# An antibody Fv against a DUF2835 domain-containing protein

The target is a DUF2835 domain-containing protein from Chromatiaceae, or possibly one domain of it.

Target sequence: MNTFFFSLKIHQDAFQAYYTGQARRVSVVAENGKRLELPAHVFRPFVNHQGVTGRFKVTIDDQYRLIQLERV

Starting Fv, numbered sequentially along each chain: VH: QVQLVESGGGLVQPGGSLRLSCAASGFTFGTYRMSWVRQAPGKGLEWVSAIAIYLNRTYYADSVKGRFTISRDNSKNTLYLQMNSLRAEDTAVYYCARLNVDYSSNPYLGVWGQGTLVTVSS VL: QSALTQPASVSGSPGQSITISCTGTSSDAGALAYISWYQQHPGKAPKLMIYGVSNRPSGVSNRFSGSKSGNTASLTISGLQAGDEADYYCSSFNLKQQKWVFGTGTKVEIK

Computed backbone of the complex, before any changes:
């Protein structure tokens, strides 16, 4: 298992594509430089009027399955 | 305050069904893997089932596979366990537990409910 | 489903140190992976005491320590107190199967 930290700021207008199911994945660069692609819908619990913002901790297994996502 | 509260336990006949609920509060429920762990009277802990945060992937102990179904409703912050074809050996206190992972990728069951008793007897 | 083997009971006097063993019985590579320890008082839910073999969560006394050597993990309670009387369970997480395995449990008794 591996844990990564990243910051995300997606404006509400840009995030609307994920509500319609047209957008597929969010590409982020972790603080250690690794590029990650995460399913956009896992961020839905963090959506507000400003979109999705914050610093996140994500844990994935060796088969790239999501184990945990937290805003920190 | 992070809290898990189980409900739905009771007395049921062998072959019957029962649905347990676990109400979560104080954290972002939909981004945590959740588990059910049971304990028969006077016995040790036995992991029963887990549900992931993505694609609702589910995992079961061999002893319950095919009879129990774990599910979640993230809009209601609630975890469920549907128990079918119940047997006397399913008699236990059932706990829901939240998976935590630390900075170094160590998983553990960090938050537990108080449990709900299921008794299977004729 | 395999269980991790623990002694049924361990006893000690107030102020002593005791050690609880947890031994893997599986031939799988992950038999003692991701070790955690839980304390359970009668009628109560389990409480996490140690995770990742040796890490203490916030709020757990430094009298509790964990270690691992070979196929055996250990929980040591130093400065034994009446409040330490409880059942203790080790647990391992199998990453390949995505399943937890608990130990058989150890009752700690104060003389």
């Amino acid at each position: 298992m591996n844990t990564f930290f990243f910051s995300l700021k997606i404006h509400q207008d840009a995030f609307q594509a994920y509500y319609t199911g047209q957008a597929r994945r969010v590409s982020v660069v972790a603080e250690n430089g690794k590029r990650l692609e995460l399913p956009a819908h896992v961020f839905r619990p963090f959506v507000n009027h400003q979109g999705v913002t914050g610093r996140f901790k994500v844990t994935i297994d060796d088969q790239y399955r999501l184990i945990q996502l937290e805003r920190v | 305050q992070v809290q898990l509260v189980e409900s739905g336990g009771g007395l049921v006949q062998p072959g019957g069904s029962l649905r347990l609920s676990c109400a979560a509060s104080g954290f972002t429920f939909g981004t945590y893997r959740m588990s059910w762990v049971r304990q028969a009277p006077g016995k040790g802990l036995e992991w029963v089932s887990a549900i992931a945060i993505y694609l609702n992937r589910t995992y079961y102990a061999d002893s319950v596979k095919g009879r129990f179904t774990i599910s979640r409703d993230n809009s209601k912050n609630t975890l469920y366990l549907q128990m079918n074809s119940l047997r006397a050996e399913d008699t236990a206190v059932y706990y829901c537990a939240r998976l935590n992972v630390d900075y170094s990728s160590n998983p553990y069951l960090g938050v537990w409910g108080q449990g709900t008793l299921v008794t299977v007897s004729s | 489903q395999s269980a991790l083997t623990q002694p049924a009971s361990v006893s000690g006097s107030p102020g002593q140190s005791i050690t609880i063993s947890c031994t893997g019985t599986s031939s799988d590579a992950g038999a003692l992976a991701y070790i955690s320890w839980y304390q359970q008082h009668p009628g109560k839910a389990p409480k996490l005491m140690i995770y990742g073999v040796s890490n203490r969560p916030s709020g757990v006394s430094n009298r509790f320590s964990g270690s691992k050597s070979g196929n055996t993990a250990s929980l040591t309670i130093s400065g034994l107190q009446a409040g330490d009387e409880a059942d203790y369970y080790c647990s391992s997480f199998n990453l390949k199967q995505q399943k937890w395995v608990f130990g058989t449990g150890t009752k700690v008794e104060i003389k």

All structures and binding effects described here are computed predictions, and none has been measured.

## The CDR loops and the target's strands

The first design combines heavy-chain Y32W/Y103D with light-chain L95G. The old residues have no contacts to describe, since the starting Fv cannot be placed reliably on the target. Together the swaps are expected to enhance affinity, and this design becomes the running best. Heavy-chain W32 lies against target Q68 and E70, while light-chain G95 hydrogen-bonds through its backbone to target R65. Heavy-chain D103 rests on target F5 and forms a salt bridge with K57. That charge pair is a plausible anchor, although no swap can be credited alone.

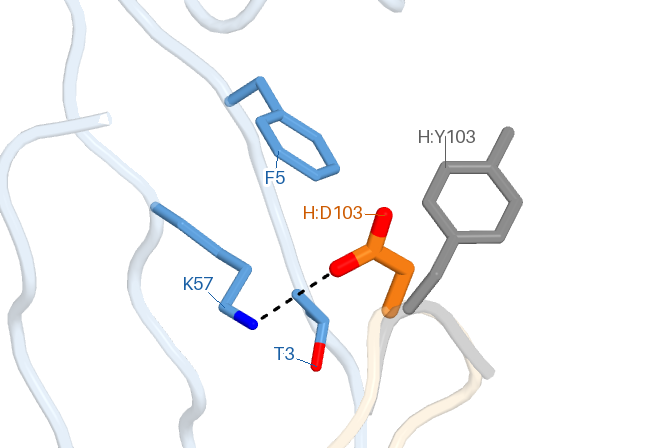
Heavy-chain Y103D beside target T3, F5 and K57, with the old side chain in gray, the new one in orange and the target's residues in blue. In every panel, a dashed line is a polar contact in that particular model; the text counts only contacts that most of the models share.

The next design pairs heavy-chain I53D with light-chain Y34I. The isoleucine, in CDR-H2, sits against target L66 and Q68. The tyrosine, in CDR-L1, contacts target M1 and hydrogen-bonds to its backbone. The pair is expected to reduce affinity sharply and is dropped. No dependable binding mode remains. Aspartate brings a charge next to a leucine, and isoleucine has no hydroxyl to offer M1, so either swap could be responsible.

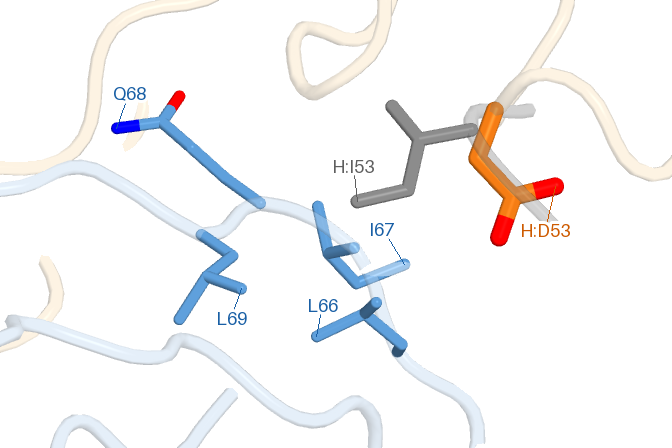
Heavy-chain I53D with target L66, I67, Q68 and L69.

Heavy-chain W32Y/S105G and light-chain G95L follow. Heavy-chain W32 contacts target Q68 and E70, and light-chain G95 bonds to target R65. Heavy-chain S105, in CDR-H3, lies against target M1 and N2 and hydrogen-bonds to T3. This combination is expected to enhance affinity and takes over as the running best.

Heavy-chain Y32 keeps the tryptophan's contacts and adds a hydrogen bond to target E70, whereas G105 only grazes target M1 and T3. Light-chain L95 meets target M1, and the backbone bonds from light-chain positions 95 and 96 to target R65 disappear. Elsewhere, heavy-chain T31 leaves target P45 and pairs its backbone with that of L69. Heavy-chain I53 reaches target I67, and heavy-chain Y54 reaches target H41. A better fit along the target's 67–70 strand may outweigh the lost bonds.

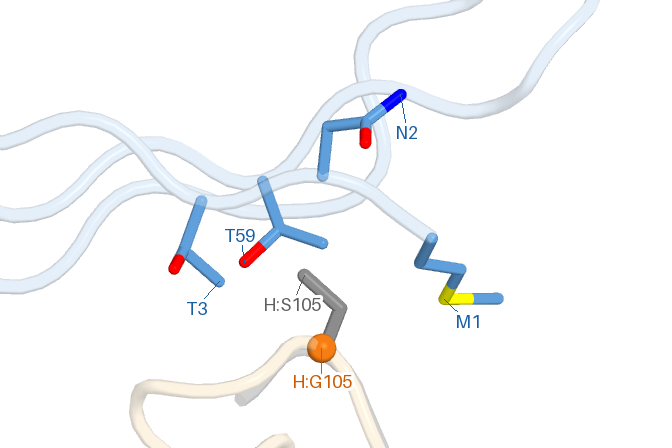
Heavy-chain S105G with target M1, N2, T3 and T59.

## CDR-H1, CDR-H2 and their neighbors

In heavy-chain Y32N/I53V/Y59L, the swaps replace the ring on target Q68 and E70, the isoleucine on target L66, I67 and Q68, and a tyrosine that just brushes target R65. A large reduction in affinity is expected, so the running best stands. The model no longer settles on a credible complex. All three side chains shrink, which probably leaves too little surface against the target.

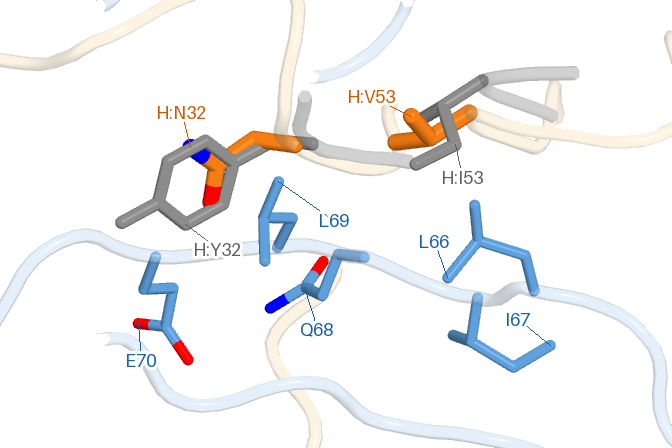
Heavy-chain I53V and Y32N, laid onto the earlier design's pose, with target L66, I67, Q68, L69 and E70.

Another design joins heavy-chain T28A/S104A to light-chain F93G. Heavy-chain T28 rests on target P45 and F46 in a helix, while S104 makes only glancing contact with target M1 and T3. Light-chain F93 leans on target M1. These swaps are expected to reduce affinity greatly and are not kept. The Fv's position becomes uncertain. Removing nonpolar contact from both the helix and the N-terminal methionine is a likely cause, though the individual shares are unknown.

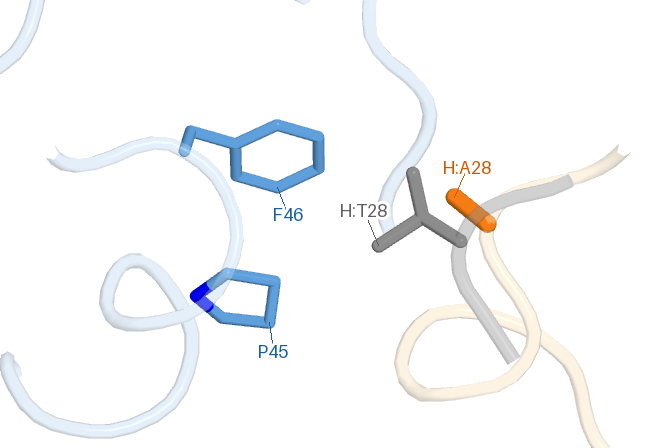
Heavy-chain T28A, laid onto the earlier design's pose, with target P45 and F46.

Heavy-chain Y54L/R57E comes with light-chain Q98T. Heavy-chain Y54 lies on target P39 and H41, and heavy-chain R57 lies against target R65 despite their like charges. Light-chain Q98 hydrogen-bonds to target D61 and also contacts R65. The expected result is a steep reduction in affinity, and the design is set aside.

Heavy-chain L54 scarcely reaches the tyrosine's partners, and E57 skims target R65 without forming a salt bridge. Light-chain T98 bonds to target R65 in place of D61. The backbone bonds from heavy-chain R33 and L99 to target Q68 vanish, as does the contact of heavy-chain I53 with target I67. Heavy-chain R33 instead meets target L66 and I67 and comes close to the positive R65. The charge reversal looks attractive on paper, but the swaps together seem to disturb the fit along the strand.

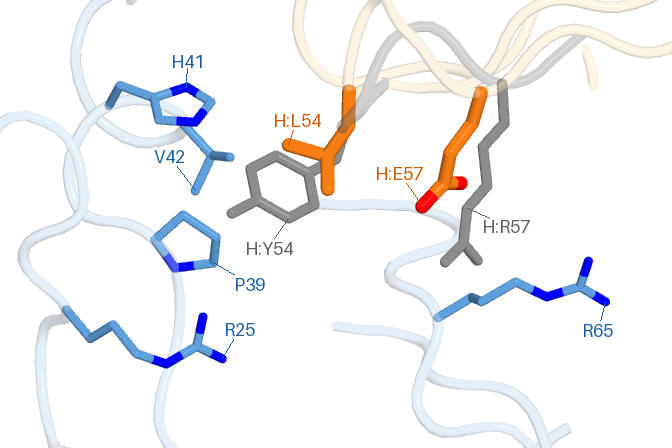
Heavy-chain Y54L and R57E with target R25, P39, H41, V42 and R65.

## CDR-H3 and CDR-H1

Heavy-chain D103F is a single swap. The aspartate contacts target F5, forms the salt bridge with K57 and bonds through its backbone to T3. Phenylalanine is expected to reduce affinity severely, so D103 stays. The variant cannot be docked with confidence. A ring might seem a natural partner for target F5, but it is bulkier and cannot balance the lysine's charge. This site apparently favors a small acid.

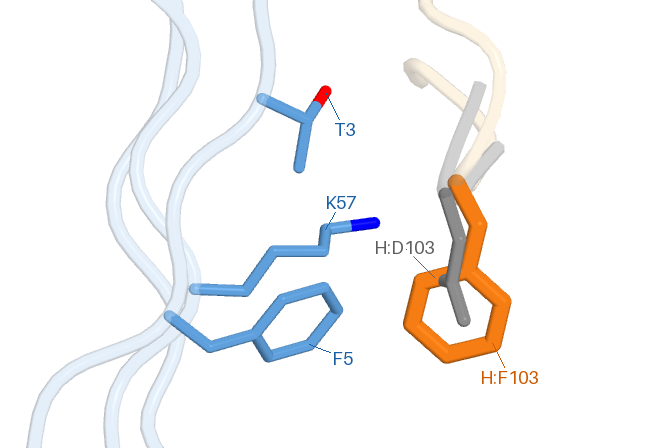
Heavy-chain D103F with target T3, F5 and K57.

Heavy-chain T31A/G105K alters both loops. T31 nestles against target F46 and L69 and hydrogen-bonds to the L69 backbone, while G105 hardly meets target M1 and T3. This pair is expected to reduce affinity by a wide margin and is discarded. No reliable pose emerges. Alanine lacks threonine's hydroxyl and part of its packing surface, and lysine may crowd the target's N-terminus.

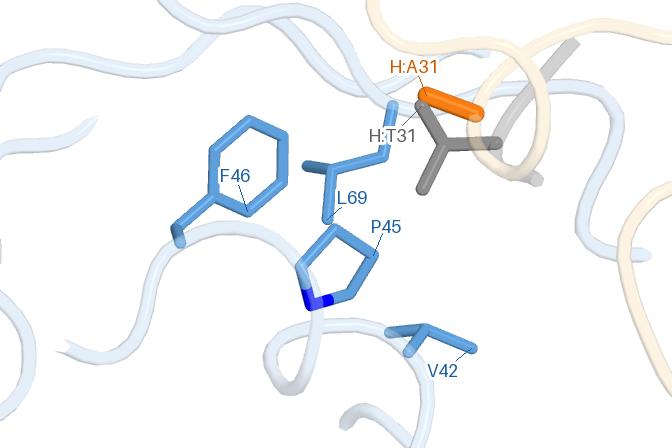
Heavy-chain T31A, laid onto the earlier design's pose, with target V42, P45, F46 and L69.

Heavy-chain Y32F/R33V changes adjacent CDR-H1 residues. Y32 lies on target Q68 and E70 and hydrogen-bonds to the latter, while R33 engages target Q68 through its backbone. An enhancement of affinity is expected, making this the running best. F32 retains the packing without the hydrogen bond. V33 keeps the backbone bond and adds contact with target I67. A compact hydrophobic residue plausibly suits that isoleucine better than a long cation near target R65, though the valine's effect is not isolated.

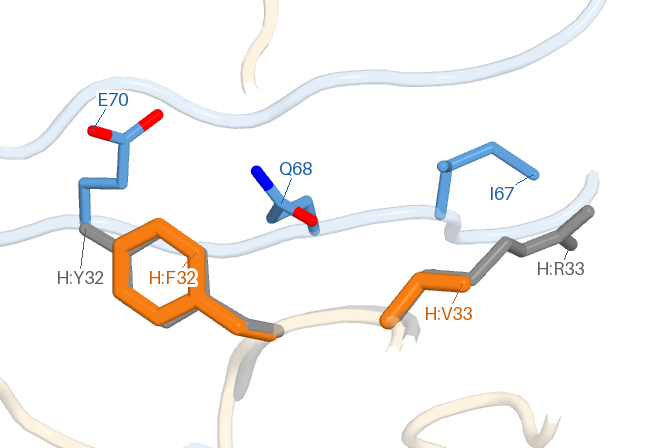
Heavy-chain Y32F and R33V with target I67, Q68 and E70.

Heavy-chain F32W then enlarges the ring that sits on target Q68 and E70. On its own, it is expected to reduce affinity strongly, and F32 is retained. Tryptophan touches the same residues. Farther away, heavy-chain R57 loses its packing against target R65, and heavy-chain G105 gains a backbone bond with target M1. These changes do not clearly explain the loss, but the larger ring may shift the Fv. The first design may therefore have improved in spite of its tryptophan.

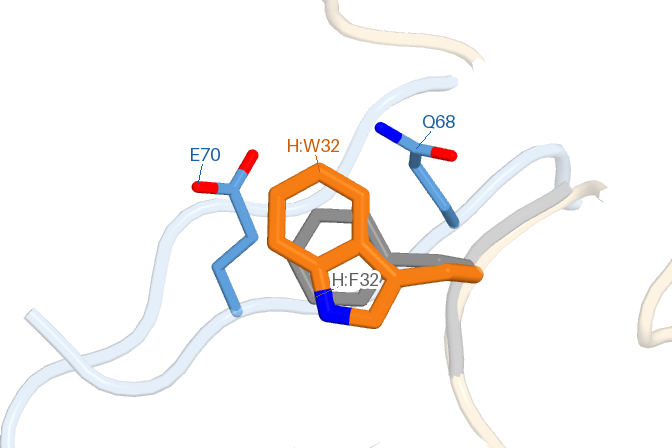
Heavy-chain F32W with target Q68 and E70.

## Around target R65 and M1

In heavy-chain R57W/P107F, aromatic residues replace the arginine beside target R65 and the CDR-H3 proline that contacts target M1. Affinity is expected to be much reduced, and neither swap is carried forward. The complex loses any well-defined arrangement. Tryptophan can stack with arginine in principle, but it may not fit here, and losing proline may loosen CDR-H3.

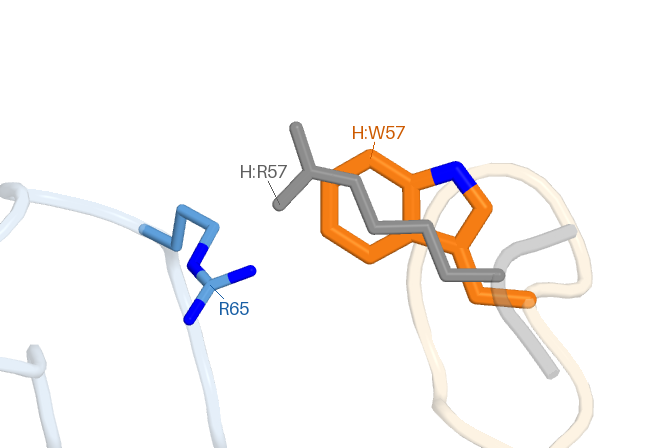
Heavy-chain R57W with target R65.

Light-chain L95G is now tested alone, removing the CDR-L3 leucine that touches target M1. It is expected to enhance affinity and joins the running best. The backbone of light-chain G95 again bonds to target R65, and heavy-chain G105 pairs its backbone with target M1. Glycine's small size and flexibility probably let both loops approach more closely. The earlier design that restored leucine likely owed its gain to its heavy-chain swaps.

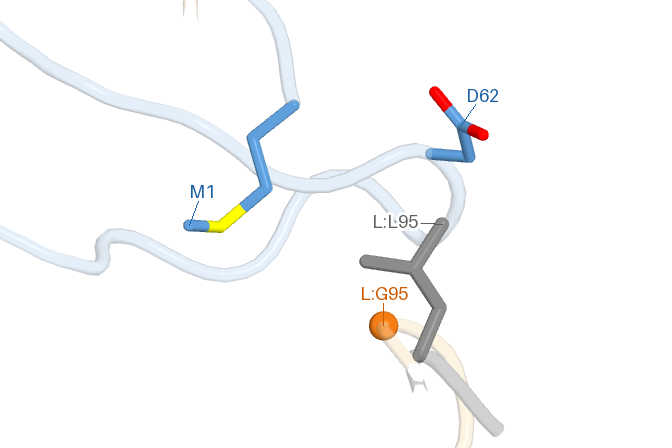
Light-chain L95G with target M1 and D62.

## Around target Q68

Heavy-chain N100L replaces a CDR-H3 asparagine that has only marginal contact with target Q68. The swap is expected to reduce affinity markedly and is rejected. Leucine is equally peripheral, so the contacts offer no explanation. The asparagine may help shape the loop.

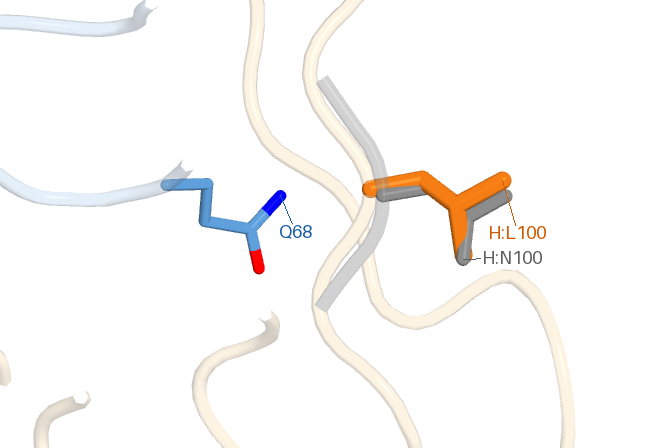
Heavy-chain N100L with target Q68.

Heavy-chain I53V, this time alone, shortens the side chain that spans target L66, I67 and Q68. Reduced affinity is expected, and isoleucine remains. Valine still meets target I67 and Q68 but misses L66, and the bond between heavy-chain G105 and target M1 is lost. The position seems to need reach as well as hydrophobicity, consistent with the earlier designs containing valine or aspartate.

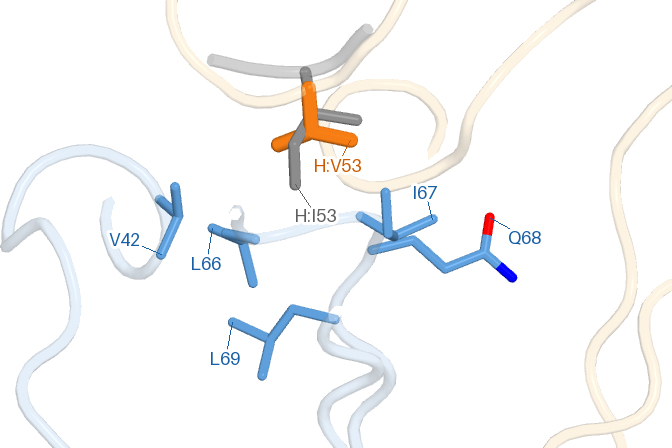
Heavy-chain I53V with target V42, L66, I67, Q68 and L69.

Heavy-chain F32Y/D103Y is next combined with light-chain Y34F. Heavy-chain F32 rests on target Q68 and E70, and D103 engages target T3, F5 and K57. Light-chain Y34 bonds to the backbone of target M1. The design is expected to reduce affinity substantially, leaving the running best unchanged. No trustworthy pose is found. Given the phenylalanine result at heavy-chain 103, losing the acid is the leading suspect, and losing the light-chain hydroxyl may add to the cost.

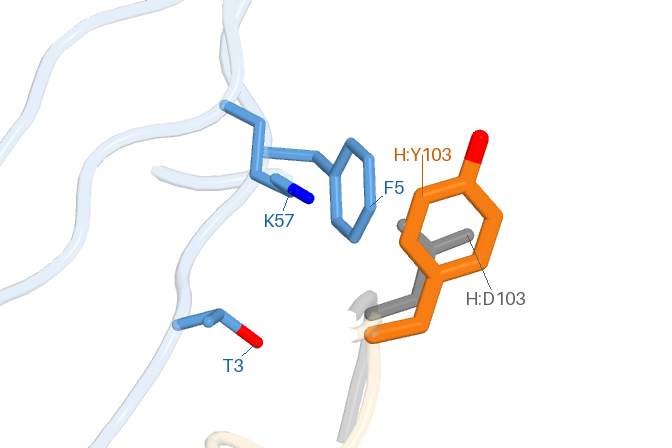
Heavy-chain D103Y with target T3, F5 and K57.

Heavy-chain T31K/F32Y replaces the threonine against target F46 and L69 and the ring on target Q68 and E70. A major reduction in affinity is expected, and the swaps are not adopted. Again the Fv has no secure placement. Since tyrosine is accommodated at heavy-chain 32 in an earlier running best, the likelier cause is the long, charged lysine in a snug nonpolar site.

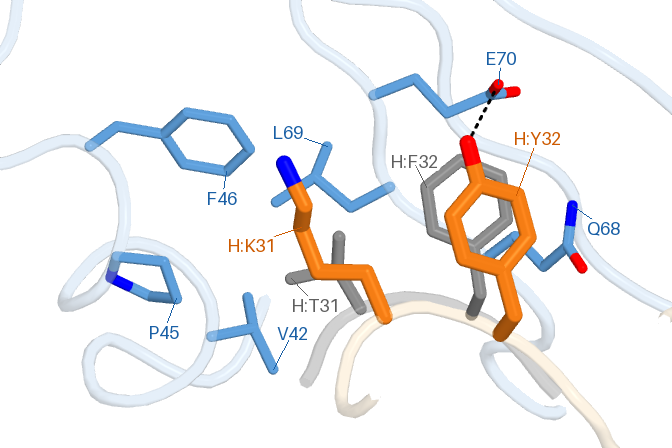
Heavy-chain T31K and F32Y with target V42, P45, F46, Q68, L69 and E70.

## The whole interface

The best design overall carries heavy-chain Y32F/R33V/Y103D/S105G and light-chain L95G. It has a confidently modelled interface and is expected to enhance affinity greatly over the start.

Final Fv: VH: QVQLVESGGGLVQPGGSLRLSCAASGFTFGTFVMSWVRQAPGKGLEWVSAIAIYLNRTYYADSVKGRFTISRDNSKNTLYLQMNSLRAEDTAVYYCARLNVDDSGNPYLGVWGQGTLVTVSS VL: QSALTQPASVSGSPGQSITISCTGTSSDAGALAYISWYQQHPGKAPKLMIYGVSNRPSGVSNRFSGSKSGNTASLTISGLQAGDEADYYCSSFNGKQQKWVFGTGTKVEIK

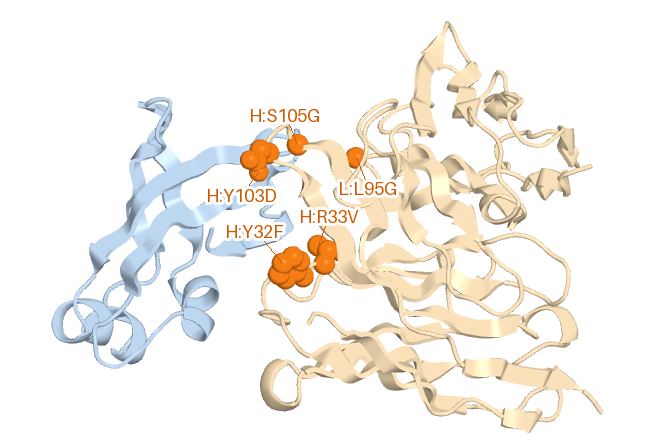
The whole final complex, with the target in pale blue, the binder in pale orange and the side chains that differ from the start as orange spheres.

Along target residues 66–70, the predictions favor backbone hydrogen bonds from heavy-chain T31, V33 and L99, supported by closely fitted side chains. These include a small threonine at heavy-chain 31, phenylalanine rather than tryptophan at 32, and isoleucine rather than valine at 53. Heavy-chain T28 and Y54 extend the contact to target P45 and F46 and to P39 and H41, respectively, although neither is tested alone.

In CDR-H3, the predictions favor aspartate at heavy-chain 103, facing target K57, and retention of N100. Around target M1 and R65, they favor room for backbone bonds, with glycine at light-chain 95 and, less certainly, at heavy-chain 105. Light-chain Y34 and F93 and heavy-chain P107 hold target M1 in the model.

The changes to avoid, by these predictions, are an aromatic residue in place of heavy-chain D103, added bulk at heavy-chain 32 and a shorter side chain at heavy-chain 53. Designs that put a charge into the nonpolar contacts at heavy-chain 31 or 53 are also disfavored.